Designing a nanobody against a Heliorestis NUDIX hydrolase

The target is a NUDIX hydrolase from Heliorestis, or possibly one domain of it. The binder is a 125-residue nanobody, numbered sequentially along its chain, as is the target.

Target sequence: MFRHRMRAAAILVNAQKQVLLIHHRHPRRQYHWLSPPGGGVEKGETIFEAAEREMLEECNLHCKAQKLLYVVEWLDEVRKIHHLELYIQVQYLAGTLQKGRDPEVDEKDQMIFDCFFMTEKEIRAAILPVYPTILRNQFWQDYERNFQNHQVYLGREVEEL

Starting binder: QVQLQESGGGLVQAGGSLRLSCAASGRTFSIIIMGWFRQAPGKEREFVAAINVIKGRTKYVDSVKGRFTISRDNSKNTVYLEMNSLKPEDTAVYYCGAMNHPRGRVSDPEKYQYWGQGTQVTVSS

Folding the sequences together gives this model.
């Protein structure tokens, strides 16, 4: 029986053409991956509000949501969750980049390991998985065209093991 | 960045057993899934079995369930395919593949980034 979950994530590109990514660590499953700041959409929030809130919580940055860039569906067959992942272009307003932490969780159980800006070249060379996968390919062309006429819906990914 | 080397193939009589090994070297910490595929002459490469090397979860093609077992030894960065009750139709070159992400159908060879050279398994009647 599948649950549905909406996740909103913030895409921030700085003046040096680097995108902000979080190095996630699953403390019990030994998984590491890179993805933009983001999390579950809470009751009463829009996806824009969720992206702004998560940026503050996870990276200590104030930002303004501008545009929905991409939608990815992710079917997690292991955990029986049907994710709808929404990637939101944001504009930096204020703050200094600082990794967030969940105060109710011990340091060894924190999901956020680090956060930093990465260039296209660094992302293409990254050893860890990078989500959304478009960051390794078409994203940079879409960015150079100011997201004019880009493909928003990117389809479904499946995790079965 | 990652090299895969299969071994353990050979000639065996029907009903017999073989154990294949796939040793990974290089930047192996990024590997999430390892899988076995096989290819008989004139046929497409077909999925046999896969394992999540972190969590140990497995999947098999129906035709080998109950006969083949995939397992891992992370201390050696090695995955095994134990093949029992072998049949002539199991004759093929067996390839090991590795996937550096969990979001892909394990039966889809296009989702694997690394491949070995293959090892021949021949089952005689």
């Amino acid at each position: 029986m599948f649950r549905h979950r909406m996740r909103a994530a913030a895409i921030l590109v700085n003046a040096q053409k680097q995108v902000l990514l979080i190095h996630h660590r699953h403390p019990r499953r030994q998984y590491h991956w890179l993805s933009p700041p983001g999390g579950g959409v809470e009751k009463g929030e829009t996806i824009f509000e969720a992206a702004e809130r998560e940026m503050l919580e996870e990276c200590n940055l104030h930002c303004k949501a501008q545009k929905l860039l991409y939608v990815v569906e992710w079917l997690d067959e292991v955990r029986k969750i049907h994710h709808l992942e929404l990637y939101i272009q944001v504009q930096y307003l204020a703050g200094t980049l600082q990794k967030g932490r969940d105060p109710e969780v011990d340091e060894k159980d924190q999901m956020i390991f680090d956060c930093f800006f990465m260039t296209e070249k660094e992302i293409r060379a990254a050893i860890l998985p990078v989500y959304p996968t478009i960051l390794r390919n078409q994203f940079w062309q879409d960015y150079e065209r100011n997201f004019q006429n880009h493909q928003v819906y990117l389809g479904r990914e499946v995790e079965e093991l | 960045q990652v090299q895969l080397q299969e071994s353990g193939g050979g000639l065996v009589q029907a009903g017999g057993s073989l154990r294949l090994s796939c040793a990974a070297s290089g930047r192996t910490f990024s590997i999430i899934i390892m899988g076995w595929f096989r290819q008989a002459p004139g046929k497409e490469r077909e999925f046999v079995a896969a394992i999540n090397v972190i969590k140990g979860r497995t999947k098999y093609v129906d035709s080998v369930k109950g006969r083949f077992t995939i397992s891992r030894d992370n201390s050696k960065n090695t995955v095994y395919l134990e093949m029992n009750s072998l049949k002539p139709e199991d004759t093929a070159v067996y390839y090991c593949g590795a996937m550096n992400h969990p979001r892909g159908r394990v039966s889809d060879p296009e989702k694997y980034q690394y491949w070995g050279q293959g090892t021949q398994v021949t089952v005689s009647s």

The site on the target includes the acidic end of the chain, Glu157 to Leu161, the neighbouring Trp74, Glu77, Val78, Arg79 and Glu85, and loop stretches around Arg29 to Tyr31 and Ile127 to Tyr131. However plausible they look, all structures and binding effects here are computed, not measured. Each trial changes the incumbent, the best design so far, and is compared with it.

Trial 1. The changes are Ile54Asp and Lys55Arg, in CDR2. Ile54 rests against target Arg29, while Lys55 sits near the like charges of target Arg29 and Arg79. The predicted binding call for the pair is a gain, and it becomes the incumbent. Asp54 still lies against Arg29. Arg55 has the same positive neighbours, but also contacts target Arg29, Val78 and Leu161, forms a salt bridge with Glu159 and hydrogen-bonds to the Leu161 backbone. Arginine's reach probably helps, as may an acid beside Arg29, though neither change is tested alone.

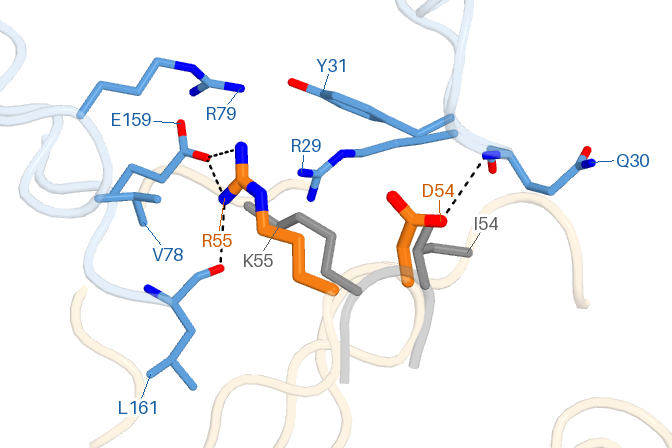
Lys55Arg and Ile54Asp near target Arg29, Val78, Arg79, Glu159 and Leu161, with old side chains gray, new ones orange and target residues blue. The close-ups each come from a single predicted structure, whose polar contacts are dashed; only those that persist from model to model count as bonds in the text.

Trial 2. Ala50Phe and Ile51Tyr replace CDR2 residues that only graze target Leu161. The computed verdict on this variant is a severely impaired binder, and the incumbent stays. The model cannot place it reliably, so there are no new contacts to read. Two aromatic rings may crowd the space by Leu161 or disturb the nanobody itself.

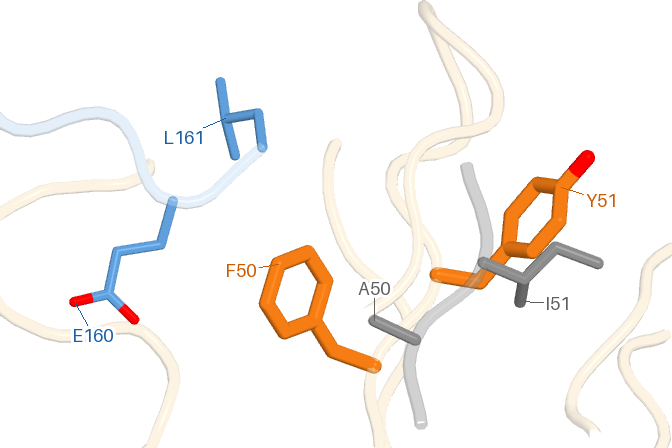
Ala50Phe and Ile51Tyr beside target Glu160 and Leu161.

Trial 3. Ala50Arg comes with Asn100Asp in CDR3. Ala50 brushes target Leu161, and Asn100 brushes target Ile127 and Pro129. With both changes, the complex is predicted to be far less stable, and they are dropped. No dependable binding mode emerges. Both large replacements for Ala50 accompany a heavy loss, which suggests limited room, although each has a partner that could be responsible.

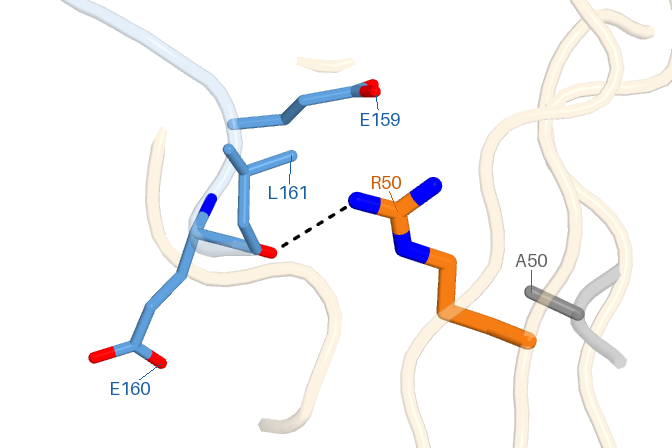
Ala50Arg near target Glu159, Glu160 and Leu161.

Trial 4. Asn52Phe and Thr58Ile both fall in CDR2. Asn52 lies against target Leu161 and hydrogen-bonds to its backbone, whereas Thr58 hardly reaches it. As a result of the changes, much predicted affinity is lost, and the incumbent stands. The variant's position on the target is uncertain. Phenylalanine cannot supply asparagine's side-chain hydrogen bond, a plausible cause, but Thr58Ile may contribute.

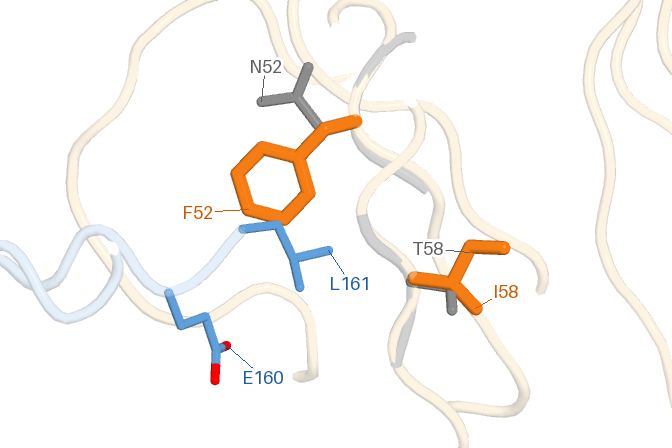
Asn52Phe and Thr58Ile by target Glu160 and Leu161, with the variant laid onto the earlier design's pose.

Trial 5. Ser30Tyr in CDR1 is paired with Arg103Gly in CDR3. Ser30 skims target Ile127. Arg103 lies against target Trp74, Tyr131 and Glu157, with salt bridges to Glu85 and Glu157. The predicted call is a large loss, so neither change is kept. The model finds no convincing arrangement. Glycine presumably vacates a site whose rings and acids suit arginine well, though the share due to Tyr30 is unknown.

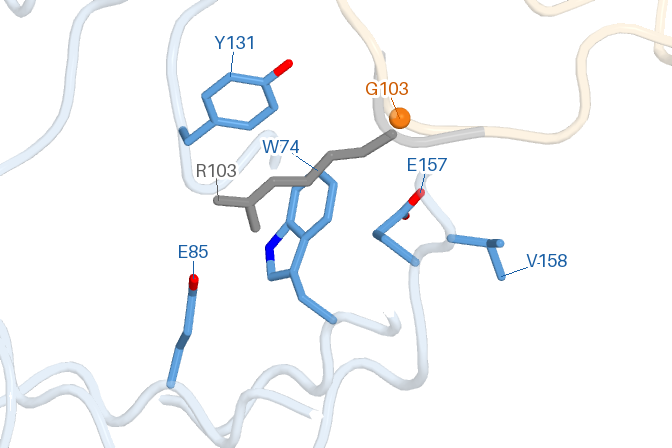
Arg103Gly among target Trp74, Glu85, Tyr131, Glu157 and Val158.

Trial 6. Ser30Thr adds a methyl group to the serine at the edge of target Ile127. The computed verdict is a roughly equivalent binder, and the incumbent remains. Thr30 makes no lasting target contact, and binder Phe29 loses its contact with Ile127. That Phe29 contact therefore seems to matter little.

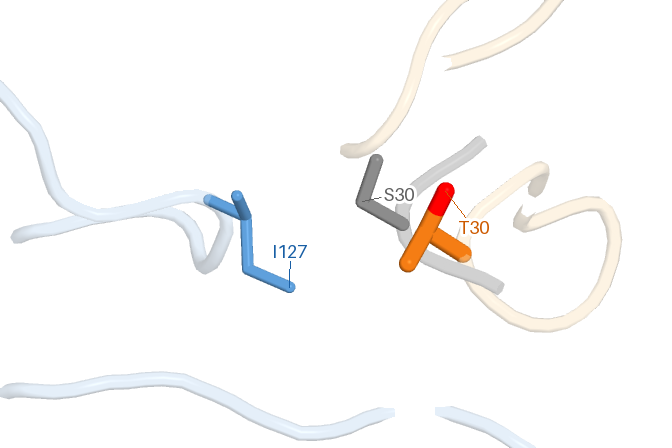
Ser30Thr near target Ile127.

Trial 7. Arg105Tyr replaces a CDR3 residue that forms salt bridges with target Glu77 and Glu160 and leans on Val158. With this change, the complex is expected to be about as stable as before, so Arg105 stays. Tyr105 lies against target Val158 and Glu160, and binder Arg57 gains a hydrogen bond to the Glu160 backbone. Binder Phe29 and Val106 lose their packing against Ile127 and Glu160, respectively. The salt bridges appear replaceable, perhaps because the ring covers similar surface.

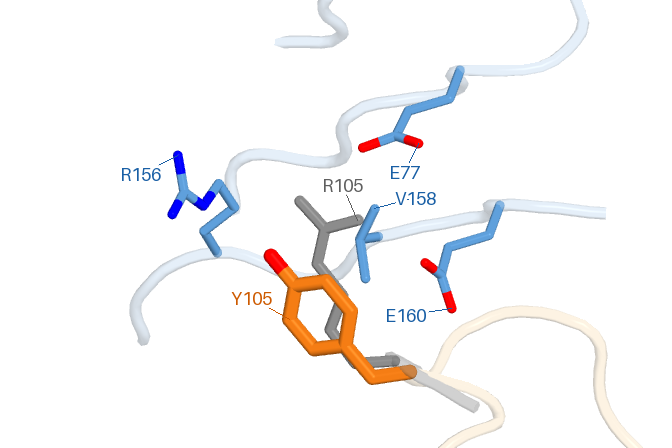
Arg105Tyr with target Glu77, Arg156, Val158 and Glu160.

Trial 8. Phe29Trp in CDR1 comes with Arg105Thr. Phe29 touches target Ile127, and Arg105 engages target Glu77, Val158 and Glu160. Predicted affinity falls sharply, and the pair is discarded. Trp29 reaches both Ile127 and Leu128, but Thr105 only grazes Glu160, and binder Val106 no longer rests against that residue. Since tyrosine is tolerated at 105, lost bulk over Val158 is a likelier explanation than lost charge alone. Trp29 could also be at fault.

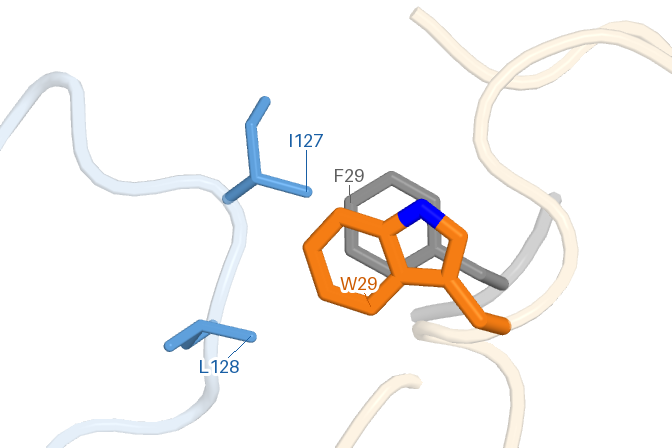
Phe29Trp beside target Ile127 and Leu128.

Trial 9. The changes are Lys59Leu in CDR2 and Val106Ile in CDR3. Lys59 forms a salt bridge with target Glu160 and touches Leu161. Val106 contacts both, hydrogen-bonding to Glu160 through its own backbone. The predicted call is a heavy loss, leaving the incumbent in place. No trustworthy complex is modelled. Leucine cannot pair with the acid, and isoleucine may crowd the chain end, but these effects cannot be separated.

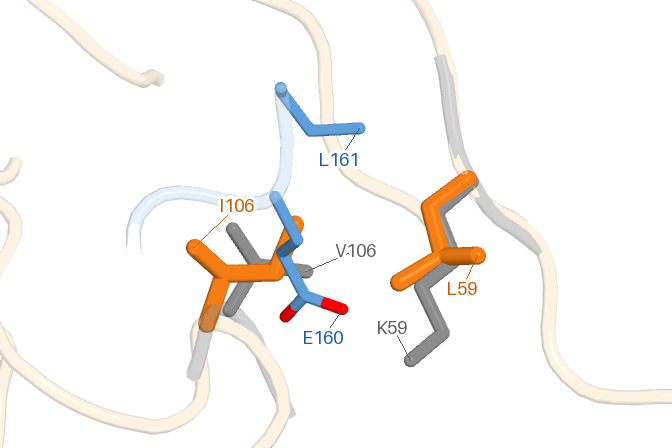
Val106Ile and Lys59Leu by target Glu160 and Leu161, with the variant laid onto the earlier design's pose.

Trial 10. Gly104Pro alters a CDR3 residue whose backbone hydrogen-bonds to the backbone of target Val158. The computed verdict is a greatly impaired binder, and Gly104 is retained. Pro104 lacks that bond and only brushes target Glu160. Binder Arg105 loses its salt bridge to Glu77, while binder Val106 and Phe29 lose packing against Glu160 and Ile127. Proline has no amide hydrogen and restricts the backbone, so it probably pulls the loop out of register with the target strand.

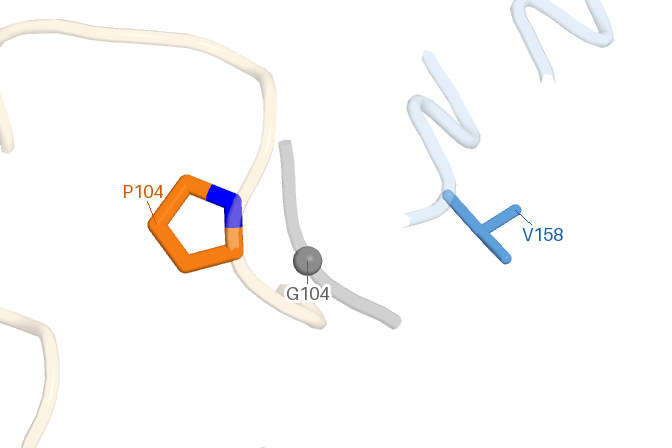
Gly104Pro next to target Val158.

Trial 11. Asp54Asn removes the charge from the residue lying against target Arg29. The modelled complex is about as stable as before, and Asp54 is kept. Asn54 preserves the contact and adds a hydrogen bond to the Arg29 backbone. A negative charge thus seems unnecessary here, or the new bond makes up for it.

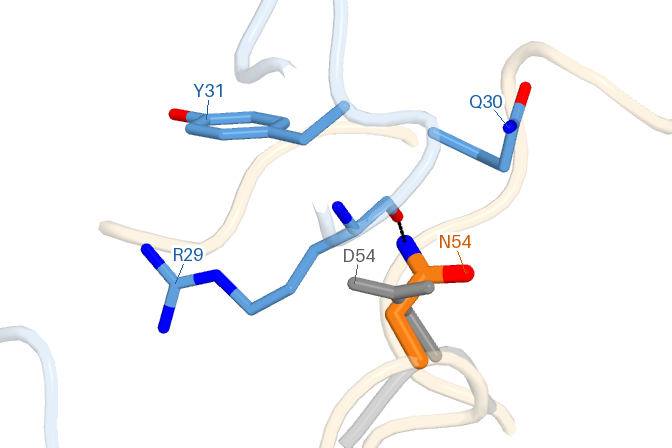
Asp54Asn near target Arg29, Gln30 and Tyr31.

Trial 12. Asp54Met is combined with Arg103Tyr. Asp54 contacts target Arg29, and Arg103 sits among target Trp74, Glu85, Tyr131 and Glu157. A great deal of predicted affinity is lost, and the incumbent holds. The variant has no reliable placement. Tyrosine offers bulk but no salt bridges, so this result and trial 5 together suggest that position 103 needs arginine's charge, although neither isolates it.

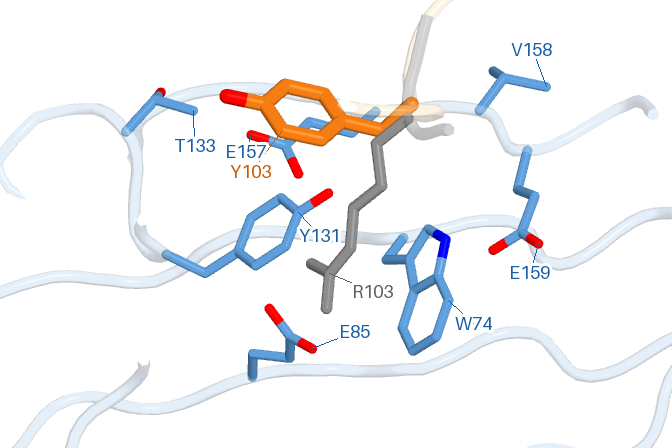
Arg103Tyr among target Trp74, Glu85, Tyr131 and Glu157, with the variant laid onto the earlier design's pose.

Trial 13. Arg27Tyr changes a CDR1 residue that rests on target Ile127. The predicted call is essentially no change, and Arg27 stays. Tyr27 makes the same contact. Either arginine's hydrocarbon stem or an aromatic ring can apparently cover this nonpolar spot.

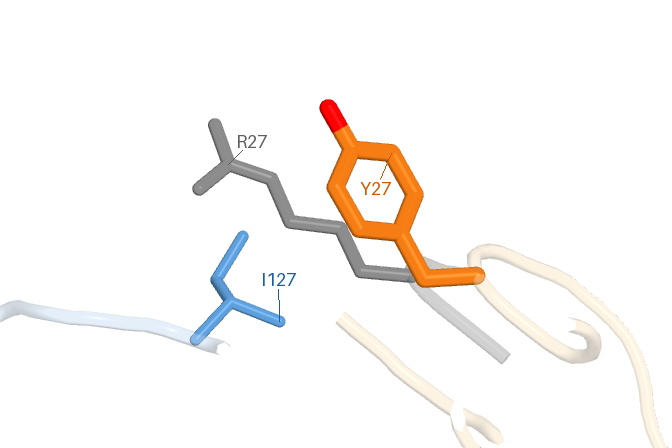
Arg27Tyr against target Ile127.

Trial 14. His101Asp replaces a CDR3 residue lying against target Pro129. The computed verdict is an improved binder, which becomes the incumbent. Asp101 keeps the Pro129 contact and also meets target Tyr131, hydrogen-bonding to it. Binder Ile32 and Val106 lose packing against target Tyr31 and Glu160, respectively. A carboxylate is a good acceptor for a tyrosine hydroxyl, and the new bond probably outweighs those losses.

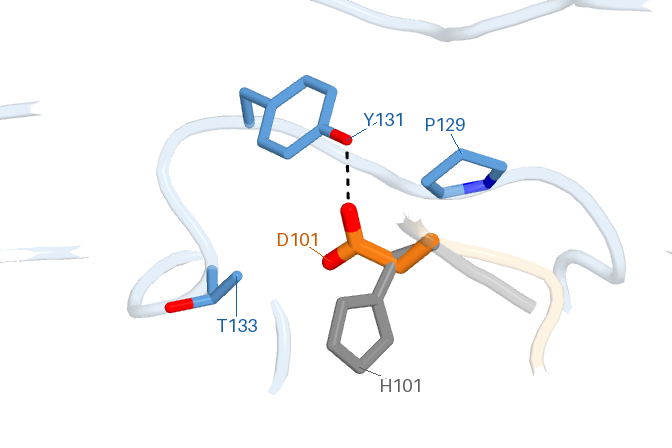
His101Asp with target Pro129, Tyr131 and Thr133.

Trial 15. Ile32Ser in CDR1 accompanies Arg57Phe in CDR2. Ile32 now only skims target Gln30 and Tyr31, while Arg57 lies against target Val78 and Leu161. With both changes, the complex is expected to be much less stable, and neither is adopted. The model settles on no clear placement. A rigid ring may fit worse than flexible arginine, or serine may support CDR1 poorly, but the contacts do not decide the matter.

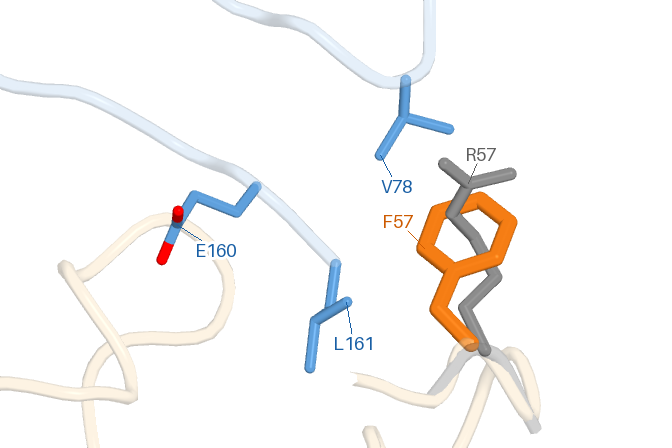
Arg57Phe near target Val78, Glu160 and Leu161, with the variant laid onto the earlier design's pose.

Trial 16. Ser30Gly is paired with Pro102Glu in CDR3. Ser30 grazes target Ile127, and Pro102 contacts target Tyr31 and Glu159. Predicted affinity is lost, and the incumbent is unchanged. Gly30 has no consistent target contact. Glu102 keeps proline's neighbours and forms a salt bridge with target Arg29, but brings its charge close to Glu159. Binder Phe29 shifts from target Ile127 to His32, and binder Ile32 regains target Tyr31. Repulsion, or extra flexibility in either loop, may outweigh the new bridge.

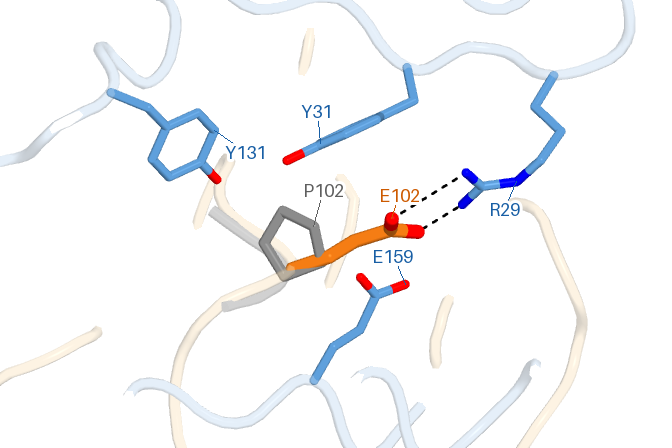
Pro102Glu among target Arg29, Tyr31, Tyr131 and Glu159.

Trial 17. Ser30Ile and Ile32Val both fall in CDR1. Ser30 lightly touches target Ile127, as Ile32 does target Gln30 and Tyr31. The predicted call is a gain, and both changes are carried forward. Ile30 nestles against target Ile127 and Leu128, Val32 remains marginal, and the backbone of binder Ile31 gains a hydrogen bond to target Gln30. Binder Phe29 leaves Ile127, and binder Asp54 loses a salt bridge it has with target Arg29 in the preceding design. Isoleucine plausibly covers a hydrophobic patch that threonine and glycine fail to hold, though Val32 may share the credit.

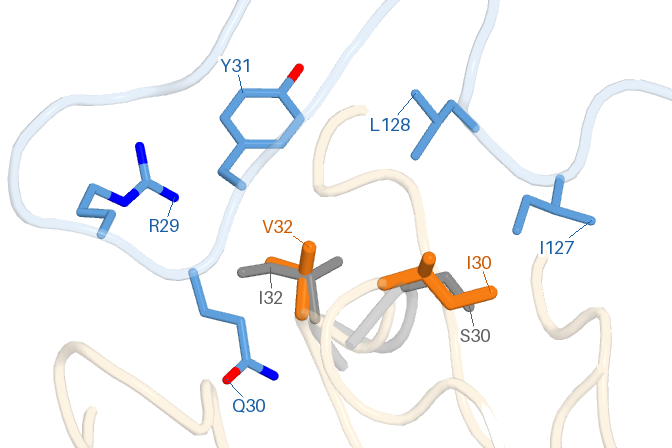
Ser30Ile and Ile32Val near target Arg29, Gln30, Tyr31, Ile127 and Leu128.

The best design overall carries Ser30Ile, Ile32Val, Ile54Asp, Lys55Arg and His101Asp. It is predicted to bind far better than the starting nanobody, with moderate confidence in the modelled interface.

Final binder: QVQLQESGGGLVQAGGSLRLSCAASGRTFIIVIMGWFRQAPGKEREFVAAINVDRGRTKYVDSVKGRFTISRDNSKNTVYLEMNSLKPEDTAVYYCGAMNDPRGRVSDPEKYQYWGQGTQVTVSS

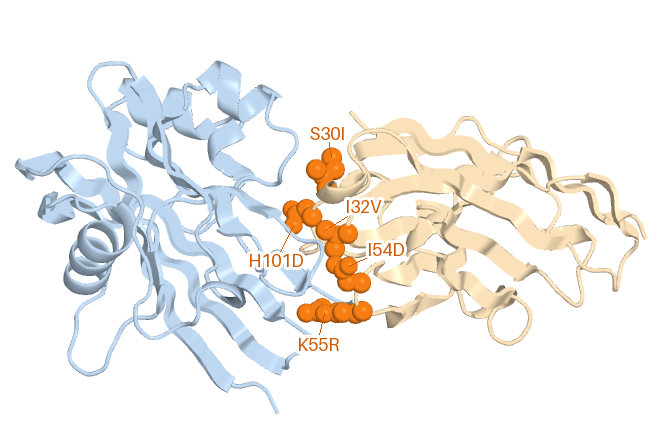
The whole final complex, with the target pale blue, the binder pale orange and side chains that differ from the start as orange spheres.

What does this target want? The predictions favor a binder that grips the end of the target chain with CDR3 and CDR2. In CDR3, that means Arg103 between the target's aromatic rings and acids, Gly104 paired with the Val158 backbone, a large side chain such as arginine or tyrosine at 105, and Val106 beside Glu160 and Leu161. In CDR2, it means Asn52 and Arg55 bonding to the Leu161 backbone, Arg55 and Lys59 pairing with target Glu159 and Glu160, and Arg57 against target Val78.

Around that core, the predictions favor a hydrogen-bond acceptor at binder position 101 for target Tyr131, and hydrophobic Ile30, introduced with Val32, for target Ile127 and Leu128. Position 54 accepts aspartate or asparagine, and position 27 arginine or tyrosine. The clearest thing to avoid is proline at 104. On the weaker evidence of paired changes, the predictions also disfavor bulky residues at 50 and 52, an acid at 102, a short side chain at 105, and the replacement of Arg57, Lys59 or Arg103.